# Reshaping a minibinder against a Mameliella oxidoreductase

A cysteine flanked by two leucines marks the binding site on our target, an SgcJ/EcaC family oxidoreductase from Mameliella. Beside their strand lie a helix rich in charged residues and several loops. Every structure here is a prediction, and every verdict on binding is computed from those structures, not measured.

The target sequence: MAAPIPIDPAPEPERFPATFAAAWHSRSGAALAELFTEDSVFVNVTGLCLHGRAEIAKPHDRLFRTAFAETILAPSRTATRRLSDINALVRCRFTLSRHRTYDGSIRPDRLWITSFVLEKRATGWLALSAQFTGDTSSPEALIAAGRMIPVDHSTPRES

The starting binder, 77 residues long: MSELYRRVRRRLIRDFRDALEEYRRDQPDEANESLLRDAFLETYMGIAAEFQDTLPPRYLRKLRGLEPILHAYYRNR

This is the structural model for those sequences.
């Protein structure tokens, strides 16, 4: 029972995406959650809100043993905006690869667009919030793939 | 598609019940609402990871919307 090596918080906000990816690759939900403040909110790509470190850690531990056991997150196109000496916005892209289906096949790579709101702590920069959005095919990508633009998406919302 | 959704919903409900039972057994002194929440998060995130490519987003939202219903049903079970 080797414990995962702890992941140090990012020393600067620009390093947070790489730090997040390192925690992801450690396959520890606790390591991932320690990058967040105790009262943080993590909004995943399906819109589920996880409140606080325990809600971040527990379901990610399960995923790291199953669907995300072999996944790789690769950050790119990081943009940082410092709001003050102690808060920053960081946006980046993550490419998620090696996501294995239940039947053993590898899913195509996915793109996540992520926003982090960070707070400086004595130990480094932690996330107050994270918002993950999946990449929706652009109209150009749909046309290039030879697919029709979907007919009207004005299906009424669930009343 | 609605048959796939119903099959996935039944699986989610079954997995939730099983996870809740394990959490209650393993943490008998923990607050009931915390155990209901933990069981739902674990279950929903596993289902979403498996079916995100095959269920439209509206069905994933419907599955997520089951949380208050499951909490109400199992709160006193």
């Amino acid at each position: 029972m080797a414990a995962p090596i702890p992941i140090d918080p990012a020393p600067e906000p620009e390093r947070f995406p790489a730090t997040f990816a390192a925690a992801w690759h450690s396959r520890s939900g606790a390591a991932l959650a320690e990058l967040f403040t105790e009262d943080s909110v993590f909004v995943n790509v399906t819109g589920l809100c996880l409140h606080g470190r325990a809600e971040i850690a527990k379901p990610h531990d399960r995923l790291f043993r199953t669907a995300f056991a072999e996944t790789i997150l690769a950050p790119s196109r990081t943009a940082t905006r410092r709001l003050s000496d102690i808060n920053a916005l960081v946006r980046c892209r993550f490419t998620l690869s090696r996501h294995r289906t239940y039947d053993g096949s590898i899913r195509p790579d996915r793109l996540w667009i992520t926003s982090f709101v960070l707070e400086k702590r004595a130990t480094g920069w932690l996330a107050l919030s994270a918002q993950f959005t999946g990449d929706t095919s652009s109209p150009e990508a749909l046309i290039a793939a030879g697919r029709m633009i979907p007919v009207d998406h004005s299906t009424p919302r669930e009343s | 598609m609605s048959e796939l959704y119903r099959r996935v919903r039944r699986r989610l409900i079954r997995d939730f019940r099983d996870a809740l039972e394990e959490y209650r057994r393993d943490q008998p002194d923990e607050a009931n609402e915390s155990l209901l929440r933990d069981a739902f998060l674990e279950t929903y995130m596993g289902i979403a990871a498996e079916f995100q490519d095959t269920l439209p987003p509206r069905y994933l939202r419907k599955l997520r919307g089951l949380e208050p219903i499951l909490h109400a049903y199992y709160r006193n079970r």

The binder meets the site mainly through its second helix. A script picks the swaps, and each mutant is compared with the parent sequence, meaning the best design so far.

1. Is predicted binding diminished in the L41K, A49L mutant? Yes, sharply. The binder's Leu41, on the second helix, rests against the target's Leu48, Leu50, Glu55 and Pro59. Lysine keeps both leucines and forms a salt bridge with Glu55, but leaves Pro59. Leu49 trades the alanine's backbone hydrogen bond to target Arg107 for packing against Thr46, Leu63 and Phe68. The binder shifts, and its Arg37 loses its hold on target Cys49 and Glu55. Charge in a greasy patch may be costly, though the added bulk at 49 could also be responsible.

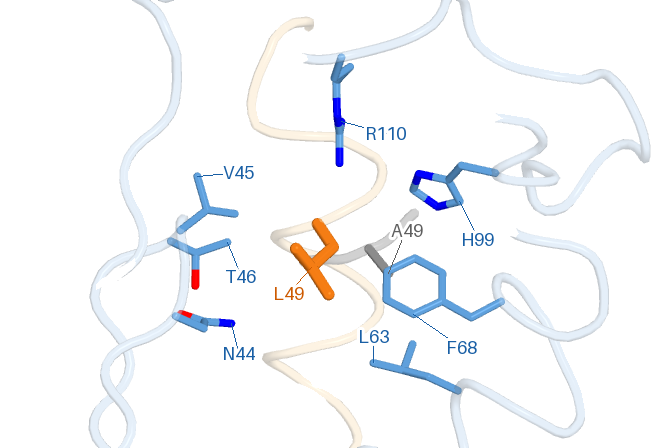
The A49L swap near target Thr46, Leu63 and Phe68, with the old side chain gray, the new one orange and target residues blue. Here and below, any dashes link polar atoms that lie close in one sampled model; some don't hold up in repeat predictions, and the text doesn't count them.

2. Does R37K with D53N do anything to predicted binding? Yes, it weakens it greatly, and the model cannot place the mutant reliably. In the parent sequence, binder Arg37 hydrogen-bonds to the target's Cys49 backbone and pairs with Glu55, while Asp53, in a binder loop, pairs with target Arg107 and Arg110. Lysine keeps the charge without arginine's forked, hydrogen-bonding tip, and asparagine is uncharged. Either loss could matter.

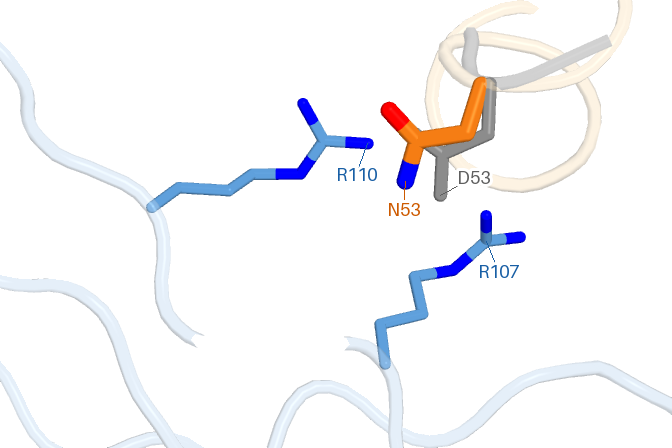
D53N beside target Arg107 and Arg110, with the mutant laid onto the parent's pose.

3. Is E50P with Q52L favourable or unfavourable for predicted binding? Unfavourable. Both swaps sit late in the second helix. Pro50 keeps the glutamate's contact with target Tyr102 and its backbone hydrogen bond to Arg107. Leu52 settles against target Val45 and Thr46, which the glutamine only grazes. Further back, binder Met45 slips off target Leu50 and His60. Proline may strain the helix, offsetting the new hydrophobic contact.

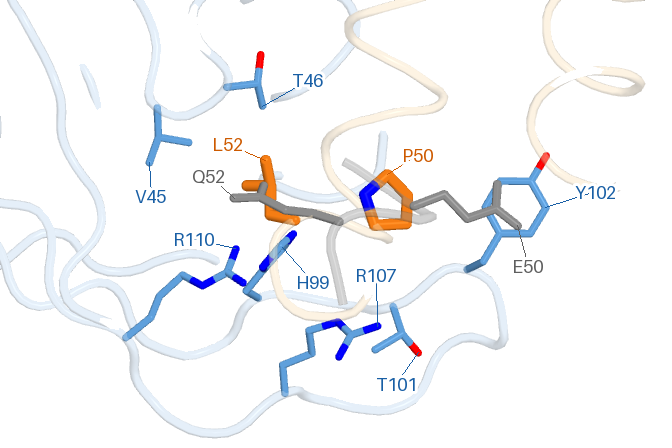
Q52L and E50P among target Val45, Thr46, Tyr102 and Arg107.

4. Does the M45F, K62N mutant show diminished binding in the model? Yes, severely, with no trustworthy arrangement of the two chains. Binder Met45, in the middle of the second helix, nestles among the target's Leu48, Leu50, Pro59, His60 and Leu63. A rigid ring probably fits that space less well than flexible methionine. Binder Lys62, on the third helix, has no lasting target contact, which makes it the less likely cause without clearing it.

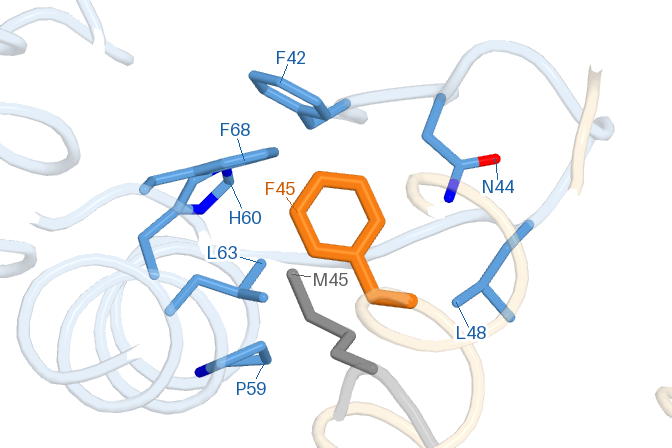
M45F surrounded by target Leu48, Pro59, His60 and Leu63.

5. Do L41P and Q52V change predicted binding at all? Not really; the pair is about neutral, so the parent sequence stays. Pro41 keeps only target Leu50 of the leucine's partners, and Val52 now meets target Arg107 and Pro139. The binder moves, losing hydrogen bonds from its Arg37 and Tyr44 and the salt bridge from its Glu42. In return, its Asp15 pairs with target Arg62 and its Tyr23 reaches target Lys58. These first-helix contacts may compensate, so the result does not show that proline suits the original pose.

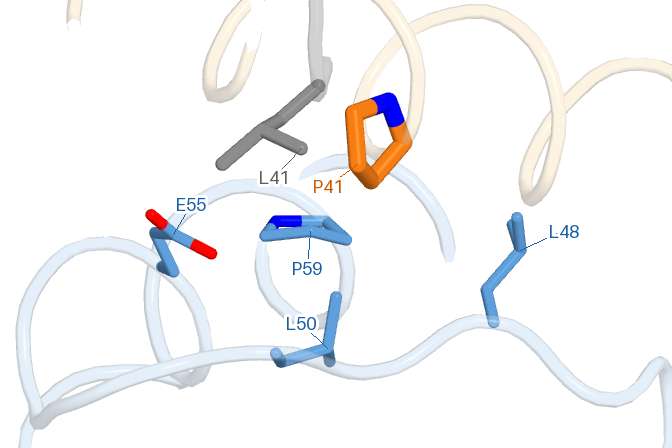
L41P facing target Leu48, Leu50, Glu55 and Pro59.

6. Is the L41V, Y44M pair expected to be favourable or unfavourable for binding? Strongly unfavourable. The shorter Val41 still touches target Leu50 and Pro59 but no longer reaches Leu48 or Glu55. One helical turn along, Met44 keeps the tyrosine's contact with target Leu48 while giving up its packing and hydrogen bond with Thr46. Binder Ala48 picks up Thr46, but thinner coverage of the target's strand plausibly outweighs that gain.

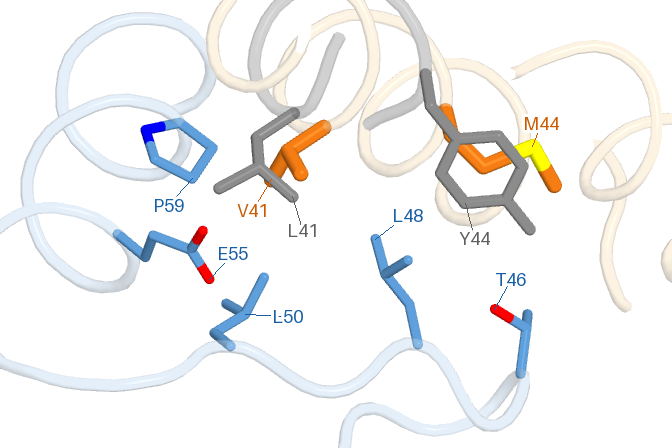
L41V and Y44M against target Thr46, Leu48, Leu50 and Pro59.

7. Is modelled binding diminished by M45Y with K62N? Yes, drastically, and the complex has no dependable pose. Tyrosine brings a ring and a polar hydroxyl to the largely hydrophobic space that binder Met45 fills. This echoes the phenylalanine result and suggests that aromatics fit poorly here. Both mutants also carry K62N in the binder's third helix, however, so neither isolates position 45.

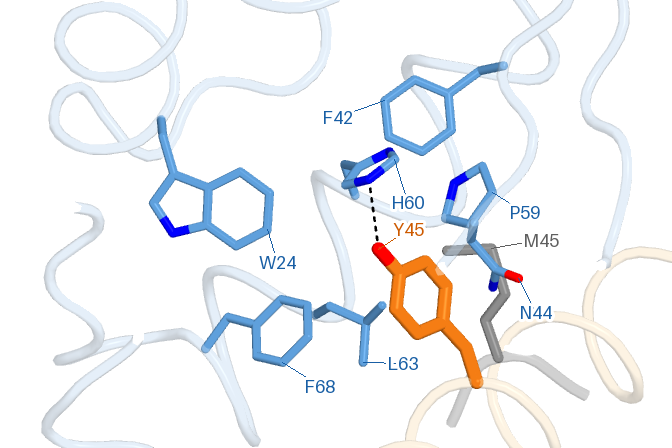
M45Y near target Pro59, His60, Leu63 and Phe68.

8. Does L41Y with R64F have any effect on predicted binding? Yes, it weakens it so much that the binder's placement becomes uncertain. Tyrosine may be too large for the space Leu41 occupies between the target's strand and helix. Binder Arg64 reaches from the third helix to hydrogen-bond with the target's Thr46 backbone and lie along Gly47 and Leu48. Phenylalanine's side chain cannot supply that bond, so both swaps are suspects.

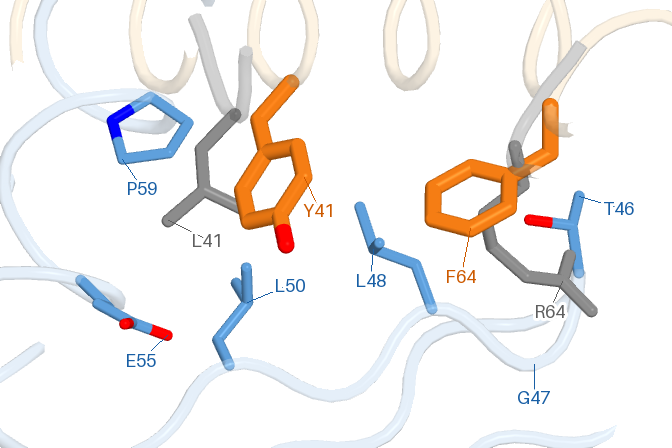
L41Y and R64F beside target Thr46, Gly47, Leu48, Leu50 and Pro59.

9. Is E21D with D38W favourable or unfavourable for computed binding? Favourable, and this mutant becomes the parent sequence. Position 21, on the first helix, has no stable target contact before or after. On the second helix, Trp38 gives up the aspartate's salt bridge to target Lys58 and lies against both Ala54 and Lys58. A broad ring covering the lysine's hydrocarbon stem may be worth more than an exposed ion pair, making D38W the likelier contributor. Binder Tyr23 also reaches Lys58, and the gain comes even though binder Tyr44 loses its hydrogen bond to target Thr46.

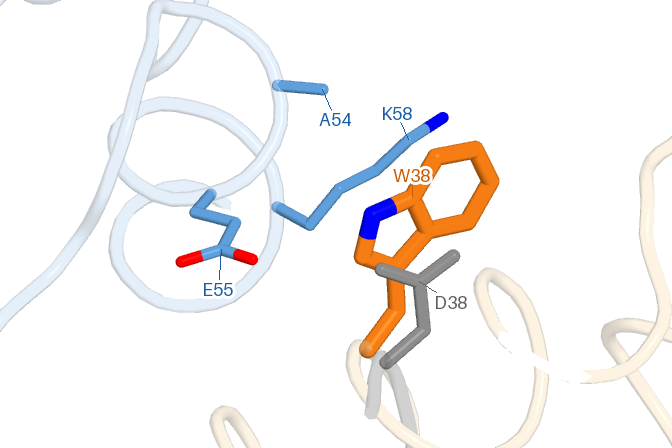
D38W next to target Ala54, Glu55 and Lys58.

10. Is binding predicted to be diminished in the Y23Q, R37Y mutant? Yes, by a wide margin. Gln23, on the first helix, abandons the tyrosine's contact with target Lys58. Tyr37 still touches and hydrogen-bonds to target Glu55, but lacks the arginine's salt bridge and its bond to the Cys49 backbone. Binder Glu42 also loses its salt bridge to target Arg62. A neutral hydrogen bond seems a poor substitute for arginine's two attachments, though the missing ring at 23 may share the blame.

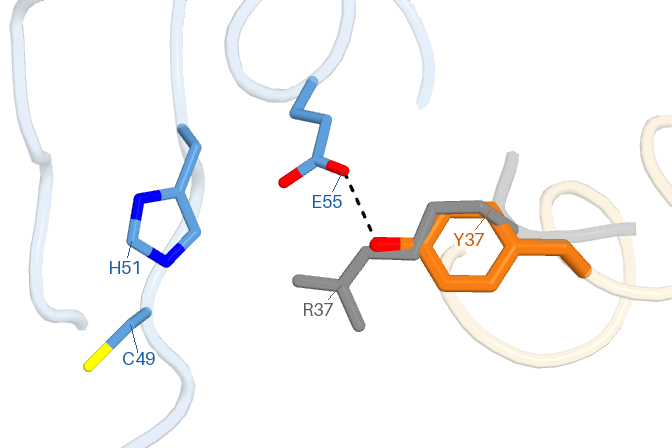
R37Y by target Cys49, His51 and Glu55.

11. Do A49R and D53N do anything to modelled binding? Yes, they weaken it greatly. Binder Ala49 touches target Phe68 in the parent sequence. Arginine keeps that contact and adds His99, but brings a positive charge close to the target's Arg110. Meanwhile, Asn53 loses the aspartate's salt bridges to Arg107 and Arg110 and merely brushes target Ala145. Both swaps make the binder more positive opposite two arginines, a likely reason for the drop.

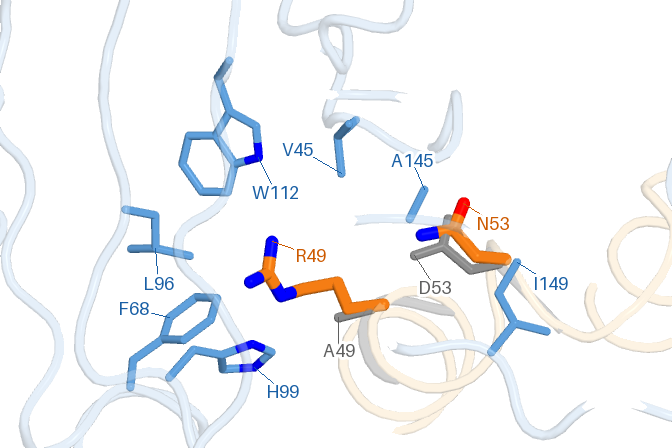
A49R and D53N with target Phe68, His99 and Ala145, the parent binder laid onto the mutant's pose.

12. Is R11L with R37A favourable or unfavourable for predicted binding? Very unfavourable, and no convincing complex emerges. Binder Arg11, on the first helix, only skims target Tyr102, so leucine has little direct contact to disrupt. Alanine at 37, however, removes the side chain that links the target's Cys49 backbone to Glu55. Together with the lysine and tyrosine mutants, this points to Arg37 as an anchor, although each carries a second swap.

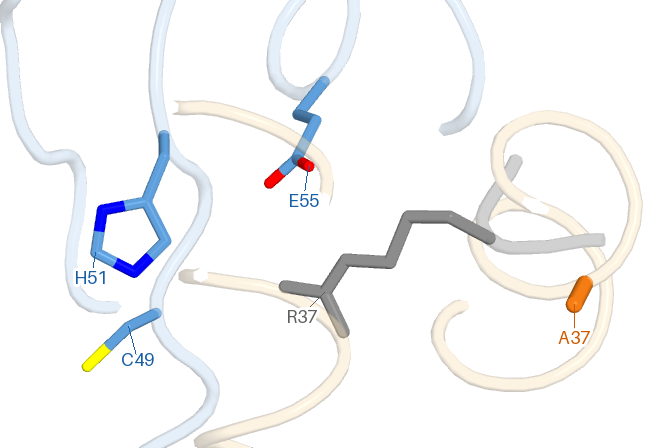
R37A opposite target Cys49, His51 and Glu55, with the mutant laid onto the parent's pose.

13. Is predicted binding diminished in the Y23F, Q27Y mutant? No, it is enhanced, and both swaps join the parent sequence. Phe23 keeps the tyrosine's contact with target Lys58 and adds Arg62. In the loop after the first helix, Tyr27 lies against Lys58, which the glutamine scarcely reaches. Binder Ala19 now meets target Arg62, and binder Glu22 pairs with target Arg65, although binder Met45 leaves target Pro59. The rings appear to extend the interface along the target's basic helix, but their individual shares are unknown.

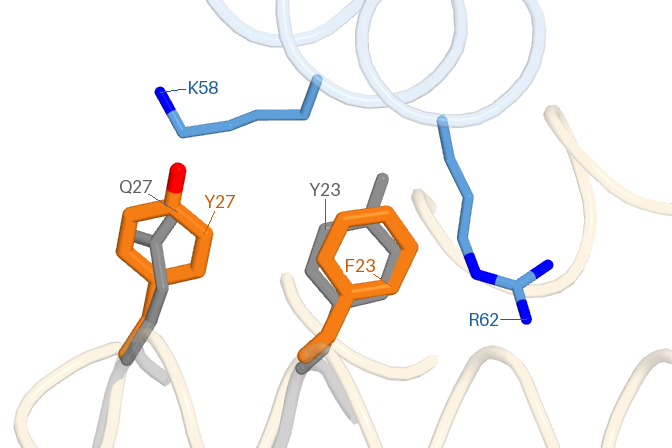
Y23F and Q27Y with target Lys58 and Arg62, the parent binder laid onto the mutant's pose.

14. Does R11K with A48M affect predicted binding at all? Yes, it weakens it. Binder Arg11 now rests on target Tyr102, and lysine keeps that contact while adding a hydrogen bond. Met48, on the second helix, touches target Thr46 just as alanine does. Some contacts appear elsewhere, but binder Ala19 and Phe23 lose target Arg62, and binder Glu22 loses target Arg65. The longer side chain at 48 may nudge the first helix away from these partners.

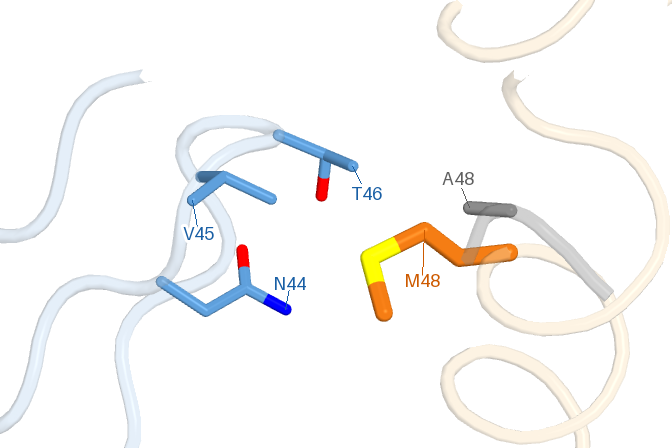
A48M alongside target Asn44, Val45 and Thr46.

15. Is L35N with R64K expected to be favourable or unfavourable for binding? Heavily unfavourable, with the model unsure where the binder sits. In the current parent sequence, binder Arg64 hydrogen-bonds to the target's Gly47 backbone and lies against Leu48. Lysine's shorter reach and smaller tip may not reproduce this. Binder Leu35 has no persistent target contact, but asparagine there could destabilise the second helix, so the cause stays open.

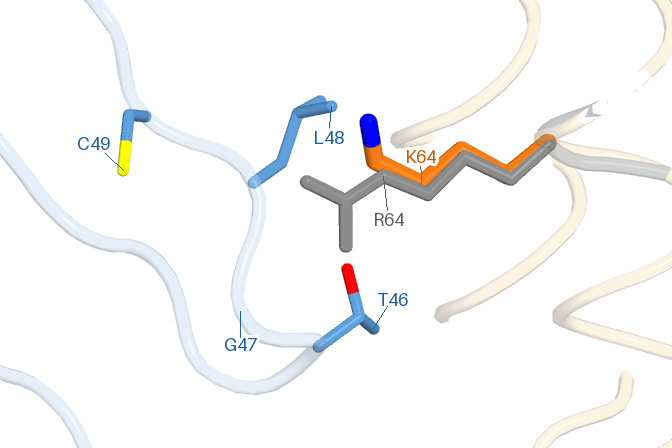
R64K near target Thr46, Gly47, Leu48 and Cys49, with the mutant laid onto the parent's pose.

16. Is computed binding diminished by E42S with A48L? Yes, it is. Binder Glu42, on the second helix, touches target Pro59, Arg62 and Leu63, with a salt bridge to Arg62 and a hydrogen bond to Thr66. Serine keeps only the packing against Pro59 and Arg62. Leu48 finds no partner beyond target Thr46, which the binder's alanine already touches. The lost polar interactions are a plausible cause, and extra bulk at 48 again brings no evident reward.

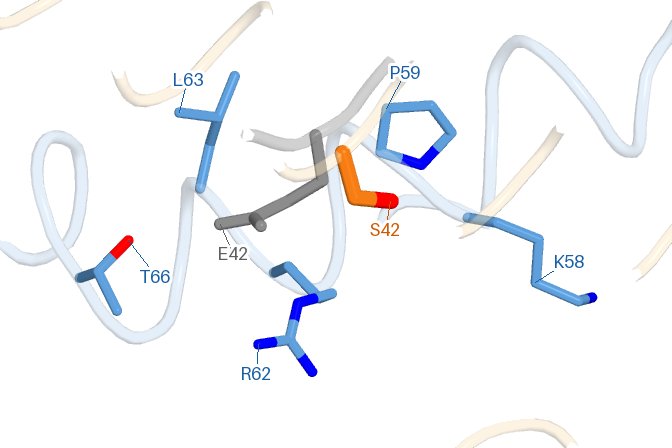
E42S facing target Pro59, Arg62, Leu63 and Thr66.

The best design is mutant 13, which carries E21D, Y23F, Q27Y and D38W. It is predicted to bind better than the starting design, with a confidently modelled interface.

Its sequence: MSELYRRVRRRLIRDFRDALDEFRRDYPDEANESLLRWAFLETYMGIAAEFQDTLPPRYLRKLRGLEPILHAYYRNR

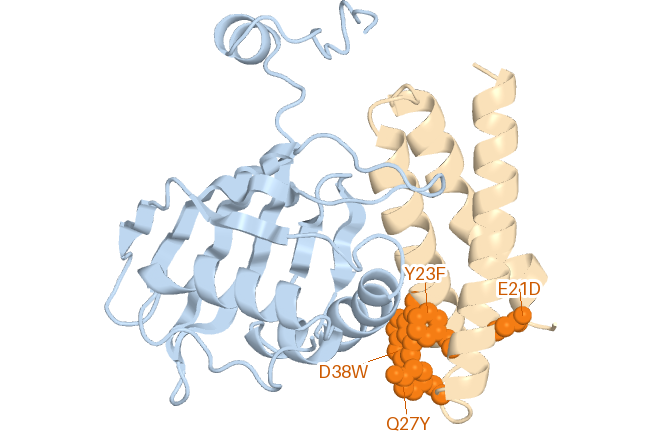
The final complex, with the target pale blue, the binder pale orange and side chains that differ from the start shown as orange spheres.

What does this target want from a binder? Since all the swaps come in pairs, preferences at single positions remain inferences. The predictions favour a nonpolar centre, with binder Leu41, Tyr44 and Met45 covering the patch around target Leu48 and Leu50. Around it, they favour arginines at binder positions 37 and 64 to engage the target's backbone, with Arg37 also holding Glu55. Acidic side chains suit binder positions 42 and 53, opposite target Arg62 and Arg110. The predicted gains come with aromatic rings at binder positions 23, 27 and 38, packed around target Lys58 and, for Phe23, Arg62.

The same predictions argue against rings at binder positions 41 and 45, larger side chains at 48 and 49, and added positive charge near target Arg110. They also caution against replacing Arg37 or Arg64, even with lysine.